Shaping a minibinder for a flavin reductase-like protein

This site asks a binder to cover exposed aromatic and aliphatic groups while satisfying the charged side chains and backbone polar groups around them. The target is a flavin reductase-like domain-containing protein from Negativicutes, and the binder has 89 residues. Every structure and binding outcome here is computed, and none is measured.

Target sequence: MNTKDFQPEIFKLFDDQWGILTAGDKGAFNSMTISWGMLGTLWCMPHKGKNVCAVFVNPARYTYGFMEKSDYYTVSFFDNKKYQKALGIMGSKSGRDMDKAKASGLTPKYLEHGVTYKEAEITFVIRKIYRHELQLGQMPADVIEGFYTKGRVPHTMYIGEIIETIR

Starting binder: SDKSPKELAKMLKDGKLAKAAAKAIIRQAYKMPPRNIRKAGEELGDYLKELGVSISKVVDLVLDNIDDKLNNRKVLAFIRYAAGQDSDV

This is the structural model for those sequences.
């Protein structure tokens, strides 16, 4: 599928539909449900930019180590009514002590660059090109109060180039 | 009647009341405005941690009691917030 032919309701895609972020490979991978994300264009040269997907992972997450070590990650989207329980498991349970893929009932699909699930309606295969730890001093006070009290560490932002879009 | 996050956590700790608490979470999440779900979920999660109640077992119990023919988005959001930002997902 050509990435530019994917035309979602962009403000509902992450916030309402949610996605699954997966990092690692056939040997070891982990997935988590995500509801923050961005799609866009970055680093034109001169006119044709990279199609990018940005995601945000808290350093406290088990998935964080997989994101830090991996050159690639996937973001996949599902019929979220049909796969409600899977999204619940992936968003609420640890992969450290269990096989989340098995518990979720989703079937891993091993790619040249990463892991997705056969049940996904769309998968972005993404090459990581930038990371940045969000800084408290650059946030509005209401965001700090809502998300980053009690010693909570800010999320790390990952920006990656979408190298393949799979339907 | 609606239960507070503290009451729900105590019920979840009590095995005899755990299923009733899961059903209450589901019923209350359906009625809750989206902006209130995060606060209620996080408060529940804090009390569960204080009482030593496994969030994984609570997630299972809630998911076992949803009606999967309905839109359970608010219920799923509630348990994600109860698992919290520092959950090991």
């Amino acid at each position: 599928m050509n990435t530019k032919d994917f035309q979602p309701e962009i403000f509902k895609l992450f916030d309402d539909q949610w996605g699954i972020l997966t990092a690692g490979d056939k040997g070891a991978f982990n997935s988590m449900t995500i509801s923050w994300g961005m799609l866009g264009t970055l680093w034109c040269m001169p006119h044709k930019g990279k199609n990018v997907c940005a995601v945000f992972v808290n350093p406290a997450r088990y998935t964080y180590g997989f994101m830090e070590k991996s050159d690639y990650y996937t973001v996949s989207f599902f019929d979220n009514k049909k796969y409600q329980k899977a999204l619940g498991i992936m968003g609420s349970k640890s992969g450290r002590d269990m096989d989340k893929a098995k518990a979720s009932g989703l079937t891993p699909k091993y790619l040249e660059h990463g892991v997705t699930y056969k049940e996904a309606e769309i998968t972005f295969v993404i090459r990581k090109i930038y990371r940045h730890e969000l800084q408290l001093g650059q946030m509005p006070a209401d965001v700090i109060e809502g998300f980053y009290t009690k010693g909570r560490v800010p999320h790390t932002m990952y920006i990656g180039e979408i190298i393949e879009t799979i339907r | 009647s609606d239960k507070s996050p503290k009451e729900l956590a105590k019920m979840l700790k009590d095995g005899k009341l755990a299923k009733a608490a899961a059903k209450a979470i589901i019923r209350q999440a359906y009625k809750m405005p989206p902006r209130n779900i995060r606060k209620a979920g996080e408060e529940l999660g804090d009390y569960l941690k204080e009482l030593g109640v496994s969030i994984s077992k609570v997630v299972d119990l809630v998911l076992d009691n949803i009606d999967d023919k309905l839109n359970n988005r608010k219920v799923l959001a509630f348990i994600r917030y109860a698992a919290g930002q520092d959950s090991d997902v």

Each variant is compared with the working design, the best one so far. Residues belong to the binder unless marked as the target's.

1. What happens to predicted binding with D68E/D86A? It improves, and this becomes the working design. Loop residue Asp68 only grazes the target, whereas the longer Glu68 forms a salt bridge with target Lys85 and a backbone hydrogen bond to target Gln84. Position 86 makes no lasting contact either way. The extra reach plausibly helps, though the swaps are not tested separately.

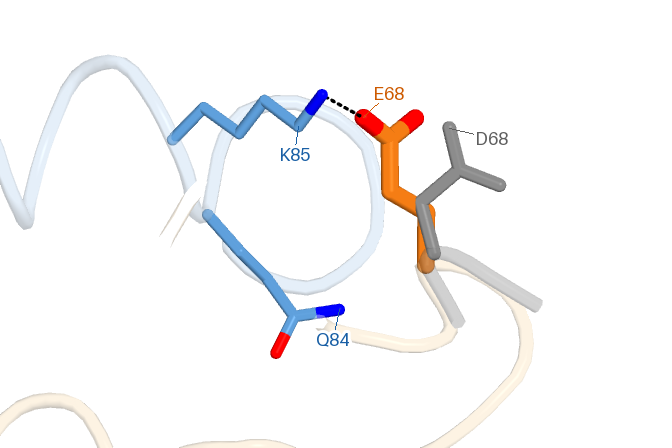
D68E beside target Gln84 and Lys85, with the old side chain gray, the new one orange and target residues blue. These views use one predicted model apiece and draw its polar contacts as dashes; only those that persist from model to model count as bonds in the text.

2. Is R38Y/E68G expected to enhance or reduce affinity? It is expected to reduce it, so neither swap is kept. In helix 3, Tyr38 stays against target Phe147 and hydrogen-bonds to the backbone of target Gly146. Gly68 keeps its backbone bond but gives up the packing and salt bridge with target Lys85, a possible cost.

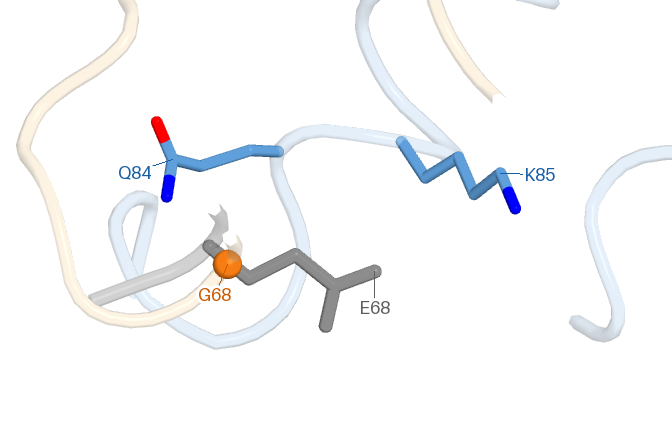
E68G with target Gln84 and Lys85.

3. Does E68L/R80I make the binder less effective? No, it is predicted to be more effective, and both swaps carry forward. Leu68 lies against target Lys85 without a salt bridge. In helix 5, Ile80 trades arginine's hydrogen bond to target Ser35 for contact with target Trp18, still touching target Gly91. Nonpolar side chains may suit both the indole ring and the lysine's hydrocarbon stem.

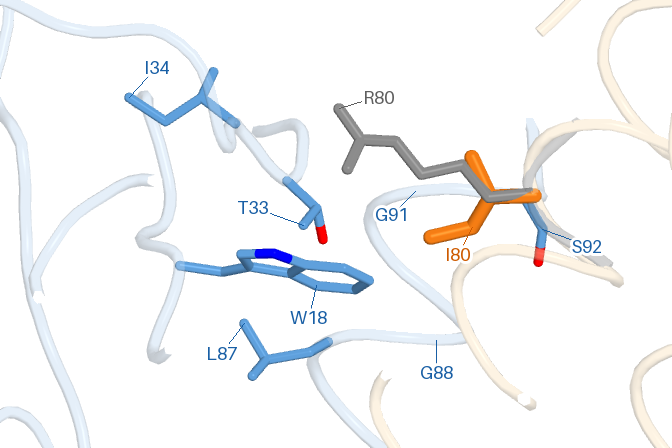
R80I among target Trp18, Gly91 and their neighbours.

4. Is the K69F variant predicted to bind more strongly? No, it appears to bind more weakly and is dropped. The loop's Lys69 makes a backbone hydrogen bond to target Lys81, which Phe69 hardly reaches. The binder also shifts position, so the cost may extend beyond that bond.

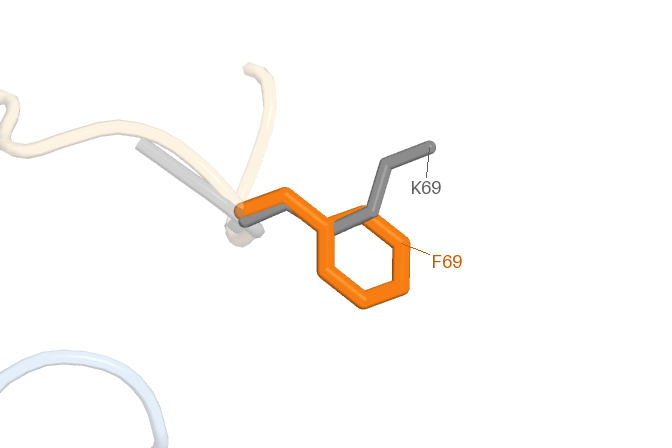
K69F, with no target residue near enough to draw.

5. How does the D60W variant compare with the working design? It is predicted to bind far more weakly and is discarded. On helix 4, Trp60 touches target Ile89, Lys93 and Ala103, but cannot replace aspartate's salt bridge to that lysine. Arg73 also loses hydrogen bonds. The added surface apparently fails to repay the polar losses.

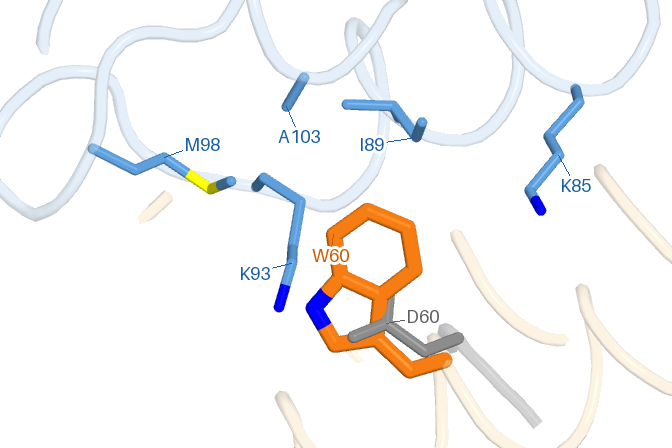
D60W near target Ile89, Lys93 and Ala103.

6. What happens to modelled binding with I80F/A83T? It is roughly unchanged, and the working design stands. Phe80 keeps isoleucine's partners and adds target Thr33, Gly88 and Ser92, while Thr83 rests on target Ser92 as alanine does. Leu63, however, leaves target Lys85 and Ile89, so gains and losses may cancel.

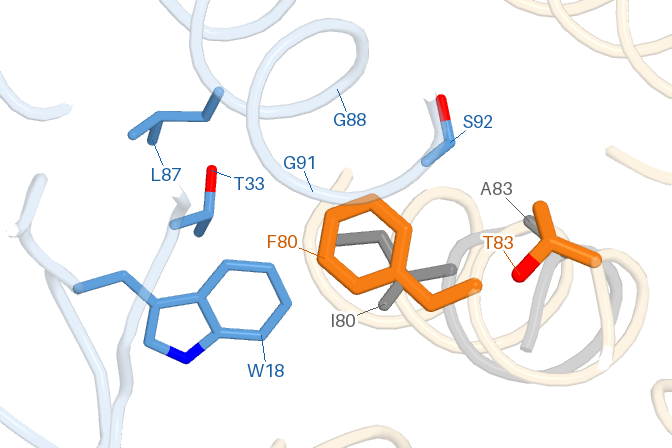
I80F/A83T with target Trp18, Thr33, Gly88, Gly91 and Ser92.

7. Should R38L/R73I enhance or reduce affinity? The prediction is a reduction, so both arginines stay. Leu38 still touches target Phe147 but cannot bond to the backbone of target Gly146. In helix 5, Ile73 keeps target Trp18 but loses arginine's hydrogen bonds to target Asp16, Gln17, Asn80 and Gln84. Both swaps preserve packing while removing hydrogen-bond donors, which probably explains the decline.

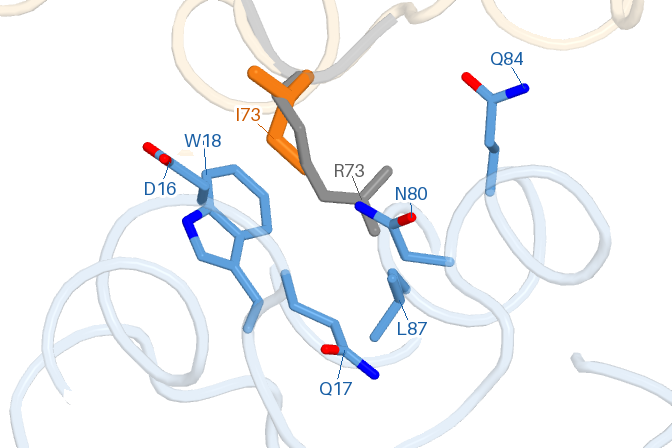
R73I with target Asp16, Gln17, Trp18, Asn80 and Gln84.

8. Does D64Y render the binder less effective? Yes, according to the prediction, and it is set aside. Aspartate and tyrosine alike only skim target Lys85 from helix 4, so direct contacts explain little. The cost may be indirect, since neighbouring Leu63 loses target Lys85 and Gly88.

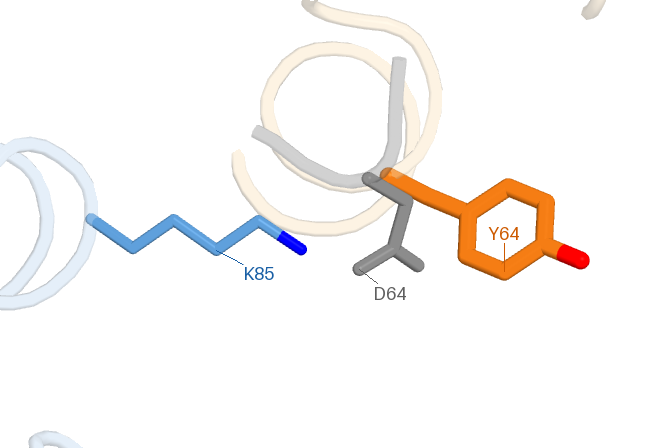
D64Y beside target Lys85.

9. Is the D88S variant predicted to bind more strongly? Yes, it appears to, and it becomes the working design. Asp88, in the C-terminal tail, scarcely meets the target. Ser88 settles against target Ile34 and Trp36, pairs backbone to backbone with target Ser35 and Trp36, and hydrogen-bonds to the backbone of target Phe56. Ser87 also gains a bond to target His155. A small, neutral hydroxyl likely fits where a carboxylate would be costly to bury.

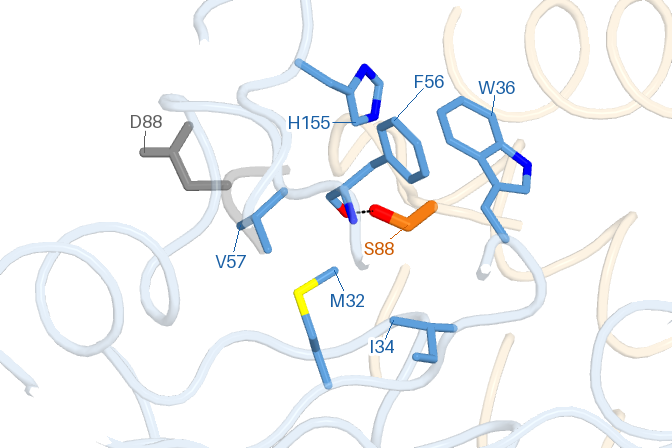
D88S, with the old binder laid onto the new pose, among target Ile34, Trp36, Phe56 and His155.

10. How does L68E/N72H compare with the working design? Its modelled binding is weaker, so it is not kept. This time Glu68 forms no salt bridge and only brushes target Lys85, where leucine packs. In the same loop, His72 retains the backbone bond to target Gln84 but loses asparagine's side-chain bond. Arg73 sheds hydrogen bonds too, and either swap could be responsible.

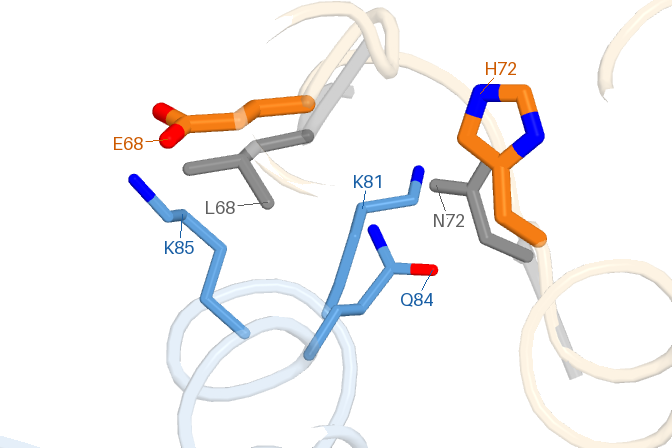
L68E/N72H with target Lys81, Gln84 and Lys85.

11. What happens to predicted binding with L63R/A83I? It gets far weaker, and the variant is dropped. Leu63 on helix 4 normally covers target Lys85, Gly88 and Ile89, while Ala83 sits against target Ser92. The variant has no reliable modelled position, so its contacts are unknown. A positive charge beside the lysine, or crowding by isoleucine, could be the cause.

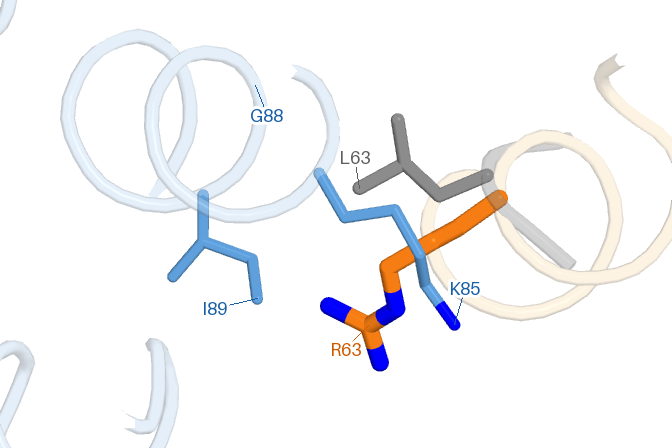
L63R, with the variant laid onto the earlier design's pose, near target Lys85, Gly88 and Ile89.

12. Is R38K/I80T expected to raise or lower affinity? It is expected to lower it greatly, so neither swap survives. Lys38 preserves arginine's contacts but brings its charge close to target Arg152. The smaller, polar Thr80 loses target Trp18 and hardly reaches target Gly91 and Ser92. Repulsion and lost packing may both contribute.

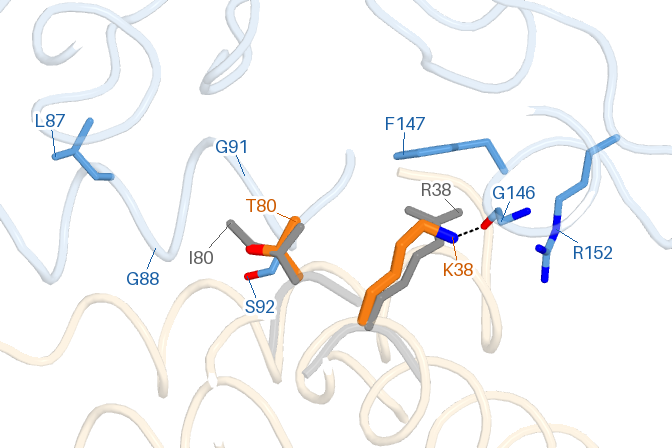
R38K/I80T with target Gly91, Ser92, Gly146, Phe147 and Arg152.

13. Does V59N/L70D make the binder less effective? Yes, far less in the prediction, and the working design stays. Val59 on helix 4 nestles against target Ser92 and Lys93, whereas Asn59 just grazes the serine. Asp70 keeps the loop's backbone bond to target Gln84, but the binder shifts and Arg73 loses hydrogen bonds. Making these nonpolar positions polar may disturb the interface or the binder's own packing.

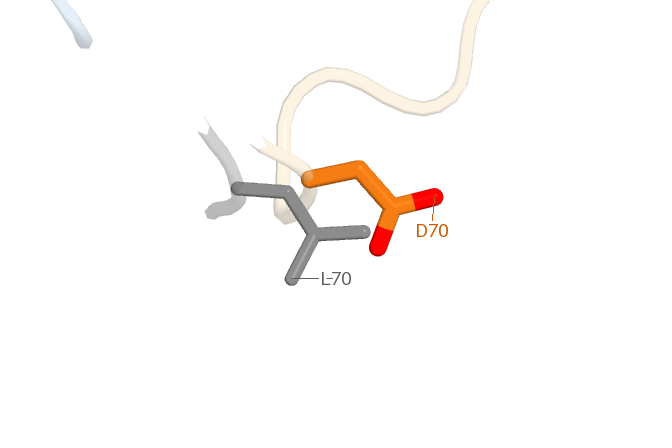
L70D, with no target residue near enough to draw.

14. Is the Q85N variant predicted to bind more strongly? No, it appears comparable and is not adopted. In the tail, Gln85 hydrogen-bonds to target Arg61 and Ser92, while the shorter Asn85 leans on target Arg152 instead. Ala86 picks up contact with target Arg61, perhaps compensating.

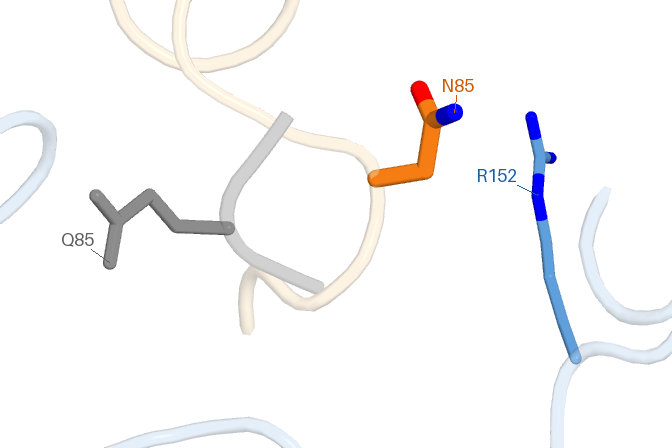
Q85N, with the old binder laid onto the new pose, beside target Arg152.

15. How does L68A/L76F compare with the working design? It is predicted to bind far more weakly and is discarded. Ala68 makes a backbone bond to target Gln84 but no longer covers target Lys85. In helix 5, Phe76 keeps leucine's contacts with target Trp18 and Gln84 and adds target Gly88, which Leu63 loses. This variant alone cannot separate the two swaps.

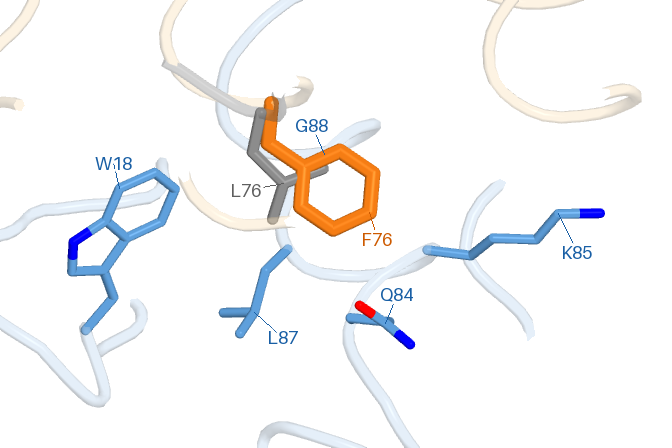
L76F with target Trp18, Gln84 and Gly88.

16. What happens to predicted binding with L76F alone? It gets far weaker, so Leu76 stays, and this swap could by itself account for the previous result. The ring again takes over target Gly88 from Leu63, while Lys69 and Arg73 lose hydrogen bonds to target Lys81 and Asp16 respectively. Its bulk probably pushes neighbouring contacts apart.

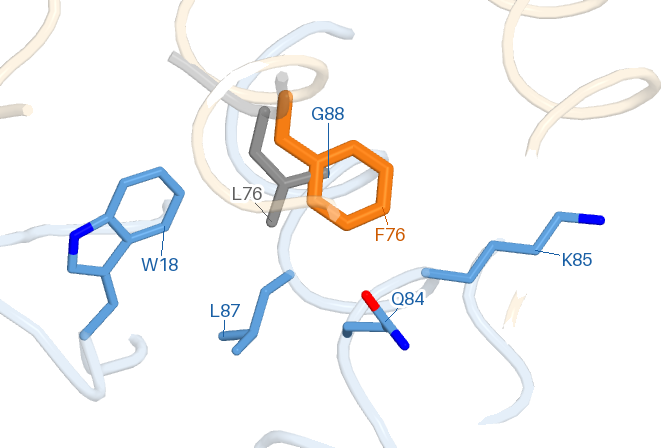
L76F as a single swap, with target Trp18, Gln84 and Gly88.

The best design overall is variant 9, which differs from the start by D68L/R80I/D86A/D88S. It is predicted to bind far better than the starting binder, with a confidently modelled interface.

Final binder: SDKSPKELAKMLKDGKLAKAAAKAIIRQAYKMPPRNIRKAGEELGDYLKELGVSISKVVDLVLDNIDLKLNNRKVLAFIIYAAGQASSV

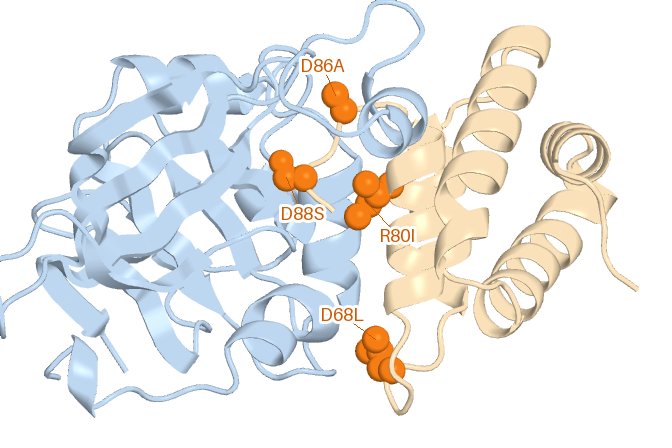
The final complex, with the target pale blue, the binder pale orange and the changed side chains as orange spheres.

The predictions favor a closely fitted nonpolar centre: Leu76 and a sizeable hydrophobe at 80 on target Trp18, with Val59, Leu63 and Leu68 along the stretch from target Lys85 to Lys93. Around it they favor Asp60 paired with target Lys93, Asn72 bonded to target Gln84, and Arg38 and Arg73 donating hydrogen bonds to the target's backbone. In the tail, they favor a small, neutral serine at 88 beside target Ile34 and Trp36.

They disfavor aromatic swaps at 60, 64, 69 and 76. Polar or charged replacements at 59, 63, 70 and 80 also look unfavorable, although that evidence, like the evidence for 38, 68, 72 and 73, comes from paired swaps.